# Editing an antibody Fv against a Sulfurovum MOSC domain-containing protein

Target, a MOSC domain-containing protein from Sulfurovum: MKKVGKVCALFTLDKEIKAPYRQTLLTLDCQGIHDDKHYGSMMERTVLISSTESYTLIKEKIGILIPYGYLGKNLLIDFNPCNLPLGTQLKIGDTLLEIMQNCTLYNHLSTLNKRIPKLLKDDRGIFAKVVQLGHIHQEDTIFLLDTAS

Starting VH and VL, each numbered sequentially: VH: EVQLQESGPSLVKPSQTLSLTCSVTGDSITSKIWSWIRKFPGNKLEYMGYIASEDRAYYHPSLKSRISITRDTSKNQHYLQLSSVTTEDTATYYCANNKLSYWGEGTLVTVSA VL: DIVLTQSPATLSVTPGDSVSLSCRASQSVEKNLHWYQQKSHESPRLLIKYASVLLSGIPSRFSGSGSGTDFTLSINSVETEDFGMYFCQQSFAEPHTFGGGTKLEIK

Modelled complex:
């Protein structure tokens, strides 16, 4: 196992309310994140991960401050996960997550600011599925597992 | 259905350690995070802390030097220990799940000489 | 620590009256504010989560509103079973904290 980063913030998303709910911890099972709008959806799309790098890039290039969580993801981490290969496994807290495809929800980003979708072409977030259930607390260390394991 | 029940002594002397047990039925203690809350005379509630695993617990900063929350998965129980108690620790003690949607019945602990 | 201030401390009403209970946070807790009822000799009961989401099995006469620092629990047409203590609680930041409570009592 190799330490690659940490969890900076956690959110659950509501189906109706546009603002995210900030959490100090998340509970995950094979259907996703408890109390989240994606819970019970397609397994491959139940956990959404974003990076603090995308928020920083928006501030530096556009000059606006997007509050954490408003890019619409559950886990905010301190590195850009979008270059991780499909099937990469991350240990986060008690959980194992398997990296799925990159997020492509262009229209959500456009409603925040028209320049964001293009700016974040390589950092729009990534989906993951739950391989091992458990809990994730803010500030948990993220470990990369070997693909041969 | 999940049920929680606190047990332990109702009277503890100052400077001793308060030890309480929470017994859980209807769910495994490894599947959830379990919390302790206390209610003082005068209806003040304090979130004391929680346990998620044997090496993952959270304690209220004001209690951190005196509190220990542990669990025994074979008995499906979790435990509260509060050392060096004073009369100001007299309260009704509750165990609950992390979301505070299931509460035990509570147990009154009096700290008195 | 985030301080939650509940007012009034005591509210004396007749069954059938409608009431509003206030909870104010010392800093924004966004929507992470929850309401509990505790009747005499009972454990607390979660009524409303995330400021406005009513739990299953809670009567529709209960409702919640607010965000940020100012929150309200409303009871439309109080019934005799509603008398007791009401607490707000924030889960936005650790340590999670409770308000001092409002006692709803019969006039």
């Amino acid at each position: 196992m190799k330490k690659v980063g940490k969890v900076c913030a956690l959110f659950t998303l509501d189906k109706e309310i546009k603002a995210p709910y900030r959490q100090t911890l998340l509970t995950l099972d094979c259907q996703g994140i408890h109390d989240d709008k994606h819970y019970g959806s397609m397994m491959e799309r139940t956990v959404l991960i974003s990076s603090t790098e995308s928020y920083t890039l928006i501030k530096e290039k556009i000059g606006i401050l997007i509050p954490y969580g408003y890019l619409g993801k559950n886990l905010l981490i301190d590195f850009n996960p979008c270059n991780l290969p499909l099937g990469t496994q991350l240990k986060i807290g008690d959980t194992l997550l398997e990296i799925m495809q990159n997020c492509t929800l262009y229209n959500h980003l456009s409603t925040l600011n028209k320049r964001i979708p293009k700016l974040l072409k390589d950092d729009r977030g990534i989906f993951a599925k739950v391989v091992q259930l458990g809990h994730i607390h803010q500030e948990d260390t993220i470990f990369l597992l070997d693909t041969a394991s | 259905e999940v049920q929680l029940q606190e047990s332990g002594p109702s009277l503890v002397k100052p400077s001793q350690t308060l030890s309480l047990t929470c017994s859980v039925t209807g769910d495994s203690i490894t599947s959830k995070i379990w919390s302790w809350i206390r209610k003082f005379p005068g209806n003040k509630l304090e979130y004391m802390g929680y346990i998620a695993s044997e090496d993952r617990a959270y304690y209220h900063p004001s209690l951190k030097s005196r509190i220990s929350i542990t669990r025994d998965t074979s008995k499906n129980q979790h435990y509260l220990q509060l050392s060096s108690v004073t009369t100001e620790d007299t309260a009704t003690y509750y165990c609950a799940n992390n979301k505070l949607s299931y509460w035990g019945e509570g147990t009154l602990v009096t700290v008195s000489a | 620590d985030i301080v939650l201030t509940q007012s009034p401390a005591t509210l004396s009403v007749t069954p059938g009256d409608s009431v509003s209970l206030s909870c104010r946070a010392s800093q924004s807790v966004e929507k992470n504010l929850h309401w509990y009822q505790q009747k005499s000799h009972e454990s607390p009961r979660l009524l409303i989560k995330y400021a406005s989401v009513l739990l299953s099995g809670i009567p529709s006469r209960f409702s919640g509103s607010g965000s940020g620092t100012d929150f309200t629990l409303s009871i439309n047409s109080v019934e005799t079973e509603d008398f007791g203590m009401y607490f707000c609680q924030q889960s936005f930041a650790e340590p999670h904290t409770f308000g001092g409570g409002t006692k709803l009592e019969i006039k």

All structures and outcomes here are computed predictions, none confirmed by experiment.

## VL His96 to Phe

Is this CDR-L3 edit predicted to strengthen or weaken the complex?

Result: It weakens the modelled complex. VL His96 hydrogen-bonds to target Thr24, which a phenyl ring cannot do. The candidate has no reliable pose, so the cause remains uncertain.

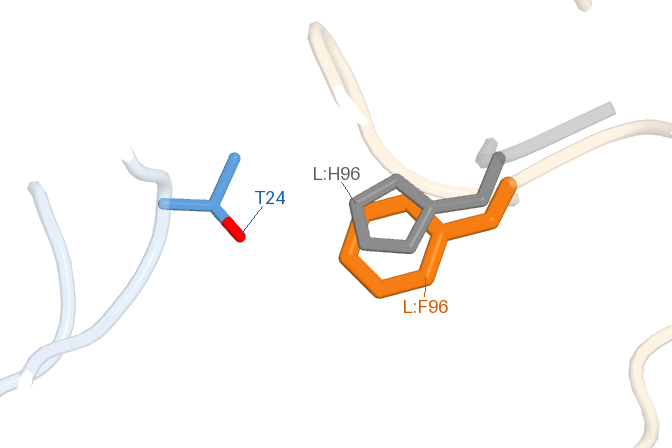
VL His96 (gray) to Phe (orange), beside target Thr24 (blue). Only one of the repeated predictions is pictured each time, with dashes for its possible hydrogen bonds; the discussion ignores those that don't recur across predictions.

## VH Arg56 to Tyr and Lys99 to Thr; VL Glu94 to Asp and His96 to Pro

Do these edits improve predicted binding?

Result: No, they worsen it. In the parent sequence, VH Arg56 forms salt bridges with target Asp94 and Asp140, and VH Lys99 with target Asp35. VL Glu94 and His96 hydrogen-bond to target His137 and Thr24, respectively. Removing two positive charges plausibly hurts, but the candidate cannot be placed reliably.

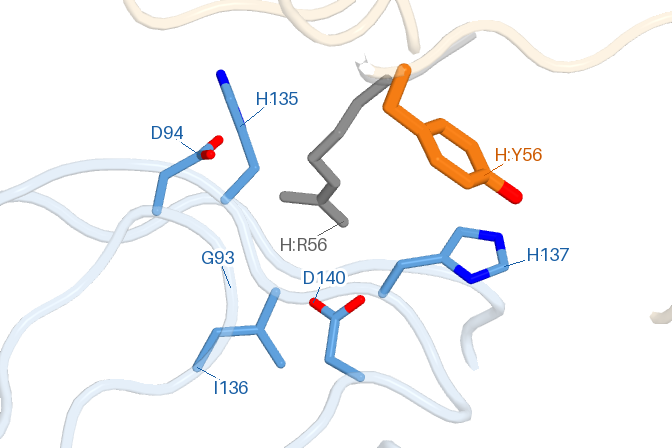
VH Arg56 to Tyr, overlaid on the parent pose near target Asp94 and Asp140.

## VL Tyr50 to Asp and Phe92 to Tyr

After these edits, is the binder expected to bind more or less avidly?

Result: Less avidly, it seems. VL Tyr50 rests against target Tyr21 and hydrogen-bonds to target Gln23, while VL Phe92 lies against target Arg22. Losing a ring or adding a hydroxyl could disturb this patch; no dependable pose settles which.

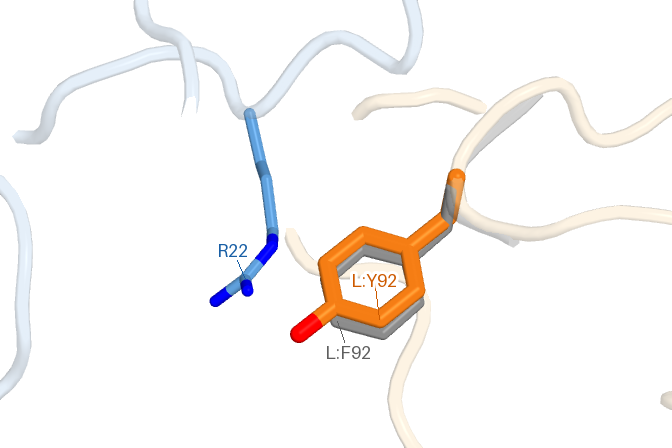
VL Phe92 to Tyr, overlaid on the parent pose beside target Arg22.

## VH Ile33 to Val

Would ordering this candidate give me a better binder?

Result: Yes, a far better one, by prediction. In CDR-H1, Ile33 touches target Leu25 and His135; valine, one carbon smaller, keeps the Leu25 contact. VL Glu30 gains a salt bridge with target Arg22, and VL Glu94 a hydrogen bond to target Thr24, suggesting that less bulk lets the Fv settle better. This becomes the parent sequence.

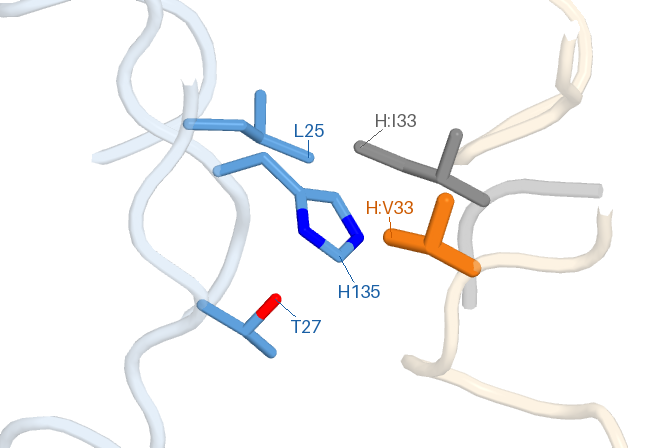
VH Ile33 to Val, with target Leu25, Thr27 and His135.

## VH Glu54 to Ala and Asn98 to His

Do these edits strengthen or weaken the modelled complex?

Result: They strengthen it. Neither old residue has a steady contact, whereas VH Ala54 meets target Asp94 and VH His98 meets target Leu25. VH Tyr50 and Ser53 gain hydrogen bonds, though the VH Ala52 backbone loses its bond to target His135. Removing a negative charge near an aspartate may help, but neither edit is tested alone. Both carry forward.

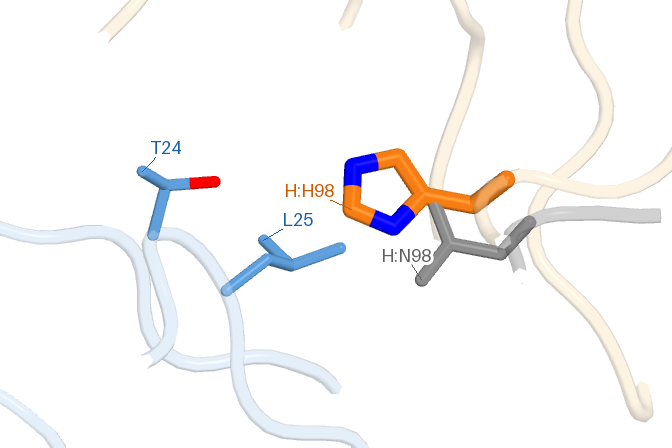
VH Asn98 to His, with target Thr24 and Leu25.

## VH Ser31 to Asp, Tyr58 to Phe and His98 to Asn; VL Asn32 to Gln

Does this combination improve binding?

Result: No, predicted binding is worse. VH Asn98 gives up target Leu25 and only grazes target Thr27. Yet VH Asp31 reaches target Leu133, VH Phe58 retains target His137, and VL Gln32 keeps the bond to the target Arg22 backbone while adding packing. The lost Leu25 contact is one possible cause.

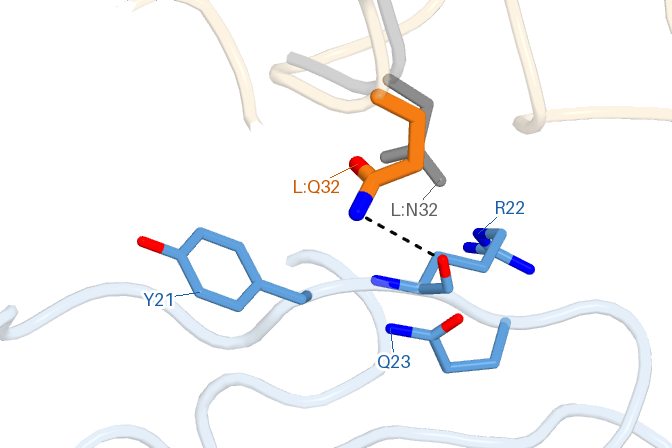
VL Asn32 to Gln, with target Tyr21, Arg22 and Gln23.

## VH Tyr58 to Leu

After this CDR-H2 edit, is binding more or less avid?

Result: Less avid, the prediction suggests. Tyrosine lies against target His137, while leucine finds no steady partner. VL Glu94 also loses that histidine, and VH Arg56 shifts onto it from the target His135 backbone. The flat ring may organize these neighbours.

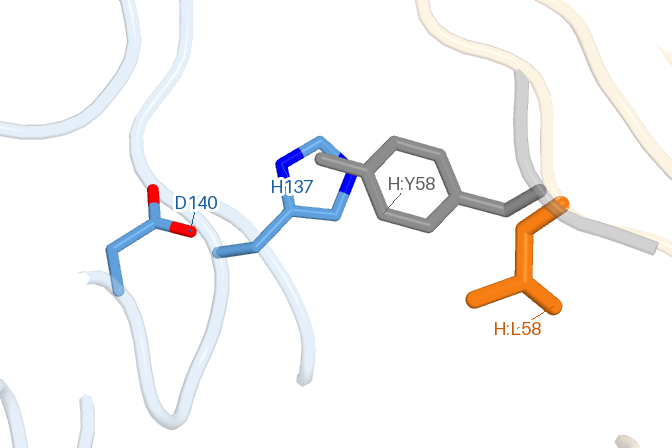
VH Tyr58 to Leu, with target His137 and Asp140.

## VH His98 to Phe; VL Asn32 to Tyr

Would ordering this pair give me a better binder?

Result: No, a far worse one is expected. VH His98 contacts target Leu25, and VL Asn32 hydrogen-bonds to the target Arg22 backbone. Larger rings may crowd either site, but no trustworthy pose emerges.

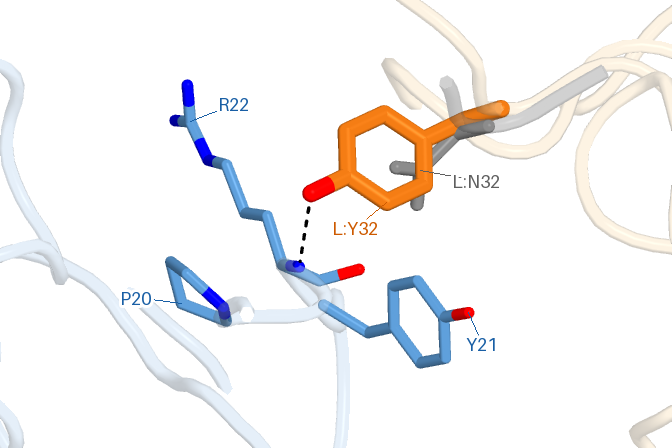
VL Asn32 to Tyr, with target Pro20, Tyr21 and Arg22.

## VH Val33 to Met and His98 to Asn; VL Ser91 to Ile and Phe92 to Leu

Do these edits strengthen or weaken the predicted complex?

Result: They weaken it greatly. Both original VH residues touch target Leu25, VL Ser91 grazes target Thr24, and VL Phe92 meets target Arg22. The candidate docks unreliably, perhaps through added bulk at VH 33 and VL 91 or lost ring contacts.

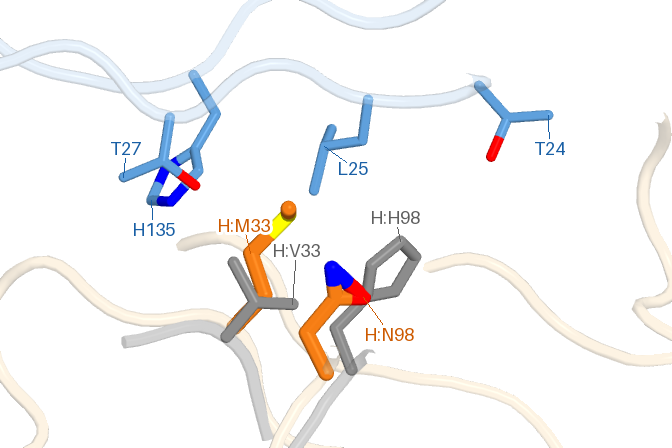
VH Val33 to Met and His98 to Asn, overlaid on the parent pose near target Leu25 and His135.

## VH Ala52 to Thr

Does this CDR-H2 edit improve predicted binding?

Result: No, it is roughly neutral. Threonine keeps alanine's contact with target His135 and adds target Leu25, but VH Ser53 loses hydrogen bonds to target Asp94 and the His135 backbone. These changes may cancel, and the parent sequence stays.

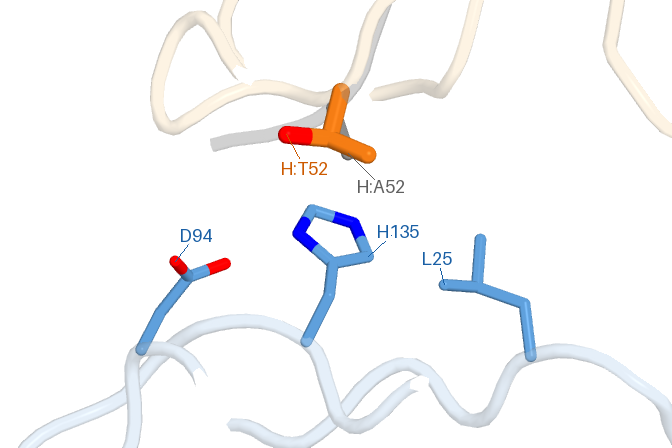
VH Ala52 to Thr, with target Leu25, Asp94 and His135.

## VH Ser53 to His and Arg56 to His

After these edits, is modelled binding more or less avid?

Result: Far less avid, it seems. VH Ser53 hydrogen-bonds to target Asp94 and His135, and VH Arg56 pairs with target Asp94 and Asp140. Histidine, bulkier than serine and mostly uncharged, probably replaces them poorly, though the new pose is uncertain.

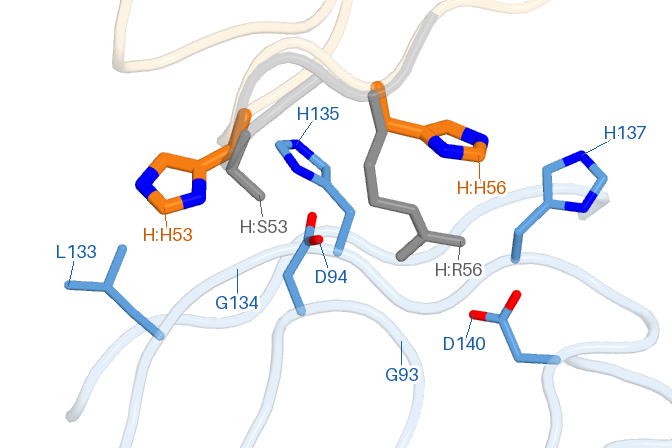
VH Ser53 to His and Arg56 to His, with target Asp94, His135 and Asp140.

## VH Ser31 to Phe, Tyr50 to Phe and Ala52 to Tyr; VL His96 to Phe

Would ordering this candidate give me a better binder?

Result: Yes, a better one is predicted. VH Phe31 reaches target Leu133, where serine had no steady contact. VH Tyr52 spans target Leu25, His135 and His137, where alanine met only His135. VH Phe50 loses the hydrogen bond to target His137, VH Ser53 loses bonds too, and VL Phe96 trades bonding for packing on target Thr24. VL Glu94 gains a bond to target Gln138.

Broader aromatic packing may outweigh the losses. VL His96 to Phe hurts alone, so here it is either compensated or suited to its new surroundings. All four edits carry forward.

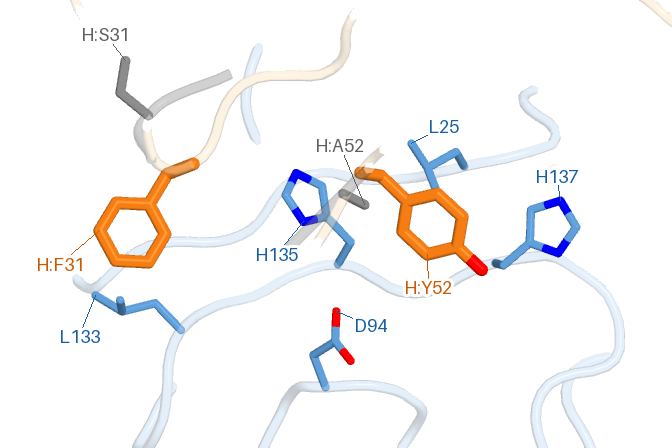
VH Ala52 to Tyr and Ser31 to Phe, with target Leu25, Leu133, His135 and His137.

## VH Tyr52 to Thr and Arg56 to Tyr

Do these edits strengthen or weaken the computed complex?

Result: They weaken it greatly. VH Thr52 only brushes target His135, and VH Tyr56 loses the salt bridges to target Asp94 and Asp140. Renewed VH Ser53 hydrogen bonds do not compensate. Threonine roughly matches alanine earlier, so the cost probably lies in removing the ring, the charge or both.

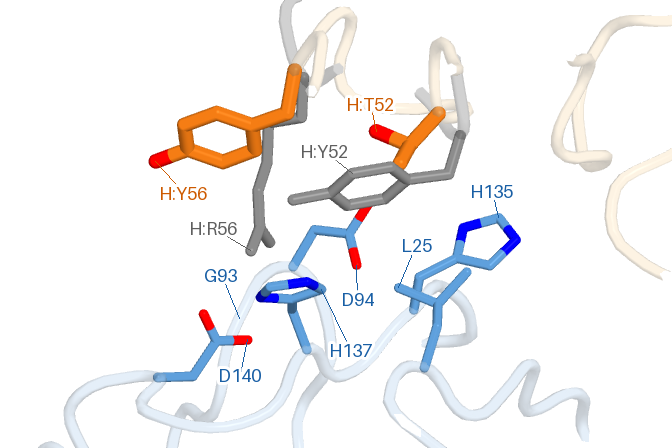
VH Tyr52 to Thr and Arg56 to Tyr, with target Asp94, His135 and Asp140.

## VH Phe50 to Asn and Lys99 to Val; VL Asn32 to Asp and Phe92 to Glu

Does this combination improve binding?

Result: No, predicted binding is far worse. Both VH residues touch the target only lightly in the parent sequence, while both VL residues engage target Arg22. Acids might seem suited to arginine, but the existing contacts involve packing and a backbone hydrogen bond, which charge may not replace. No credible pose identifies the cause.

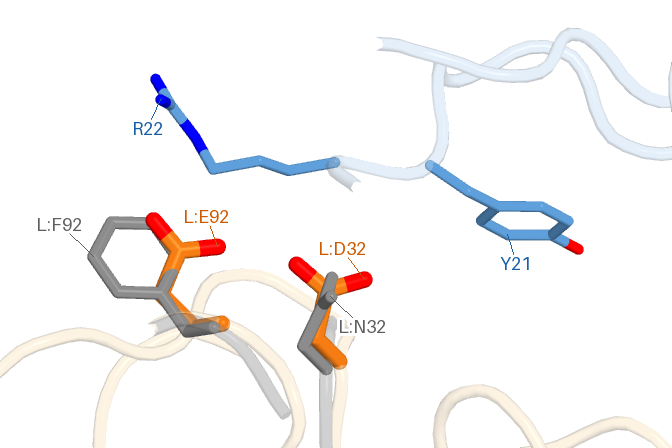
VL Phe92 to Glu and Asn32 to Asp, with target Tyr21 and Arg22.

## VL Tyr50 to His

After this CDR-L2 edit, is predicted binding more or less avid?

Result: Less avid, apparently. Histidine still meets target Tyr21 but loses the hydrogen bond to target Gln23, probably for lack of reach. The salt bridge between VL Glu30 and target Arg22 also disappears.

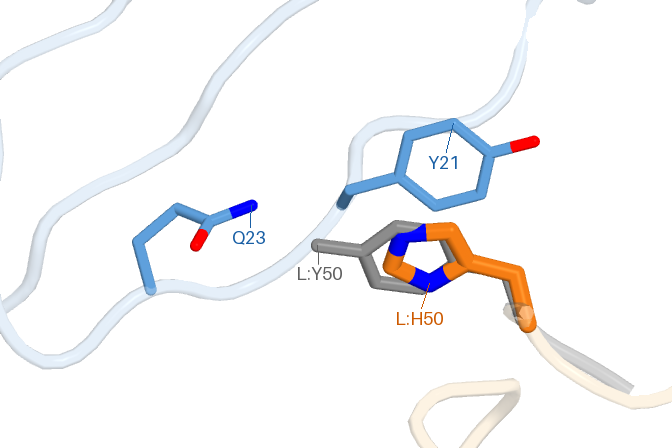
VL Tyr50 to His, with target Tyr21 and Gln23.

## The resulting design

The best design, predicted to bind far better than the start, carries VH Phe31, Val33, Phe50, Tyr52, Ala54 and His98, plus VL Phe96: VH: EVQLQESGPSLVKPSQTLSLTCSVTGDSITFKVWSWIRKFPGNKLEYMGFIYSADRAYYHPSLKSRISITRDTSKNQHYLQLSSVTTEDTATYYCANHKLSYWGEGTLVTVSA VL: DIVLTQSPATLSVTPGDSVSLSCRASQSVEKNLHWYQQKSHESPRLLIKYASVLLSGIPSRFSGSGSGTDFTLSINSVETEDFGMYFCQQSFAEPFTFGGGTKLEIK

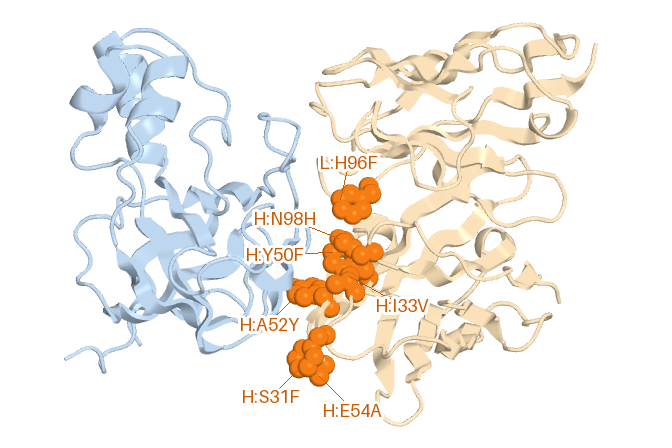
The final complex, target pale blue and binder pale orange, with changed side chains as orange spheres.

In VH, the predictions favor positive Arg56 against target Asp94 and Asp140, compact Val33 against target Leu25, and rings at 31, 52, 58 and 98 over target Leu25, Leu133, His135 and His137.

In VL, they favor Tyr50 reaching target Tyr21 and Gln23; acidic Glu30, the Asn32 amide and aromatic Phe92 around target Arg22; and Glu94 hydrogen-bonding to target Thr24, His137 and Gln138.

They disfavor leucine at VH 58 and histidine at VL 50. Less certainly, because those edits come in groups, they argue against removing the VH Arg56 charge, enlarging VH 33 to methionine, or placing acids at VL 32 and 92.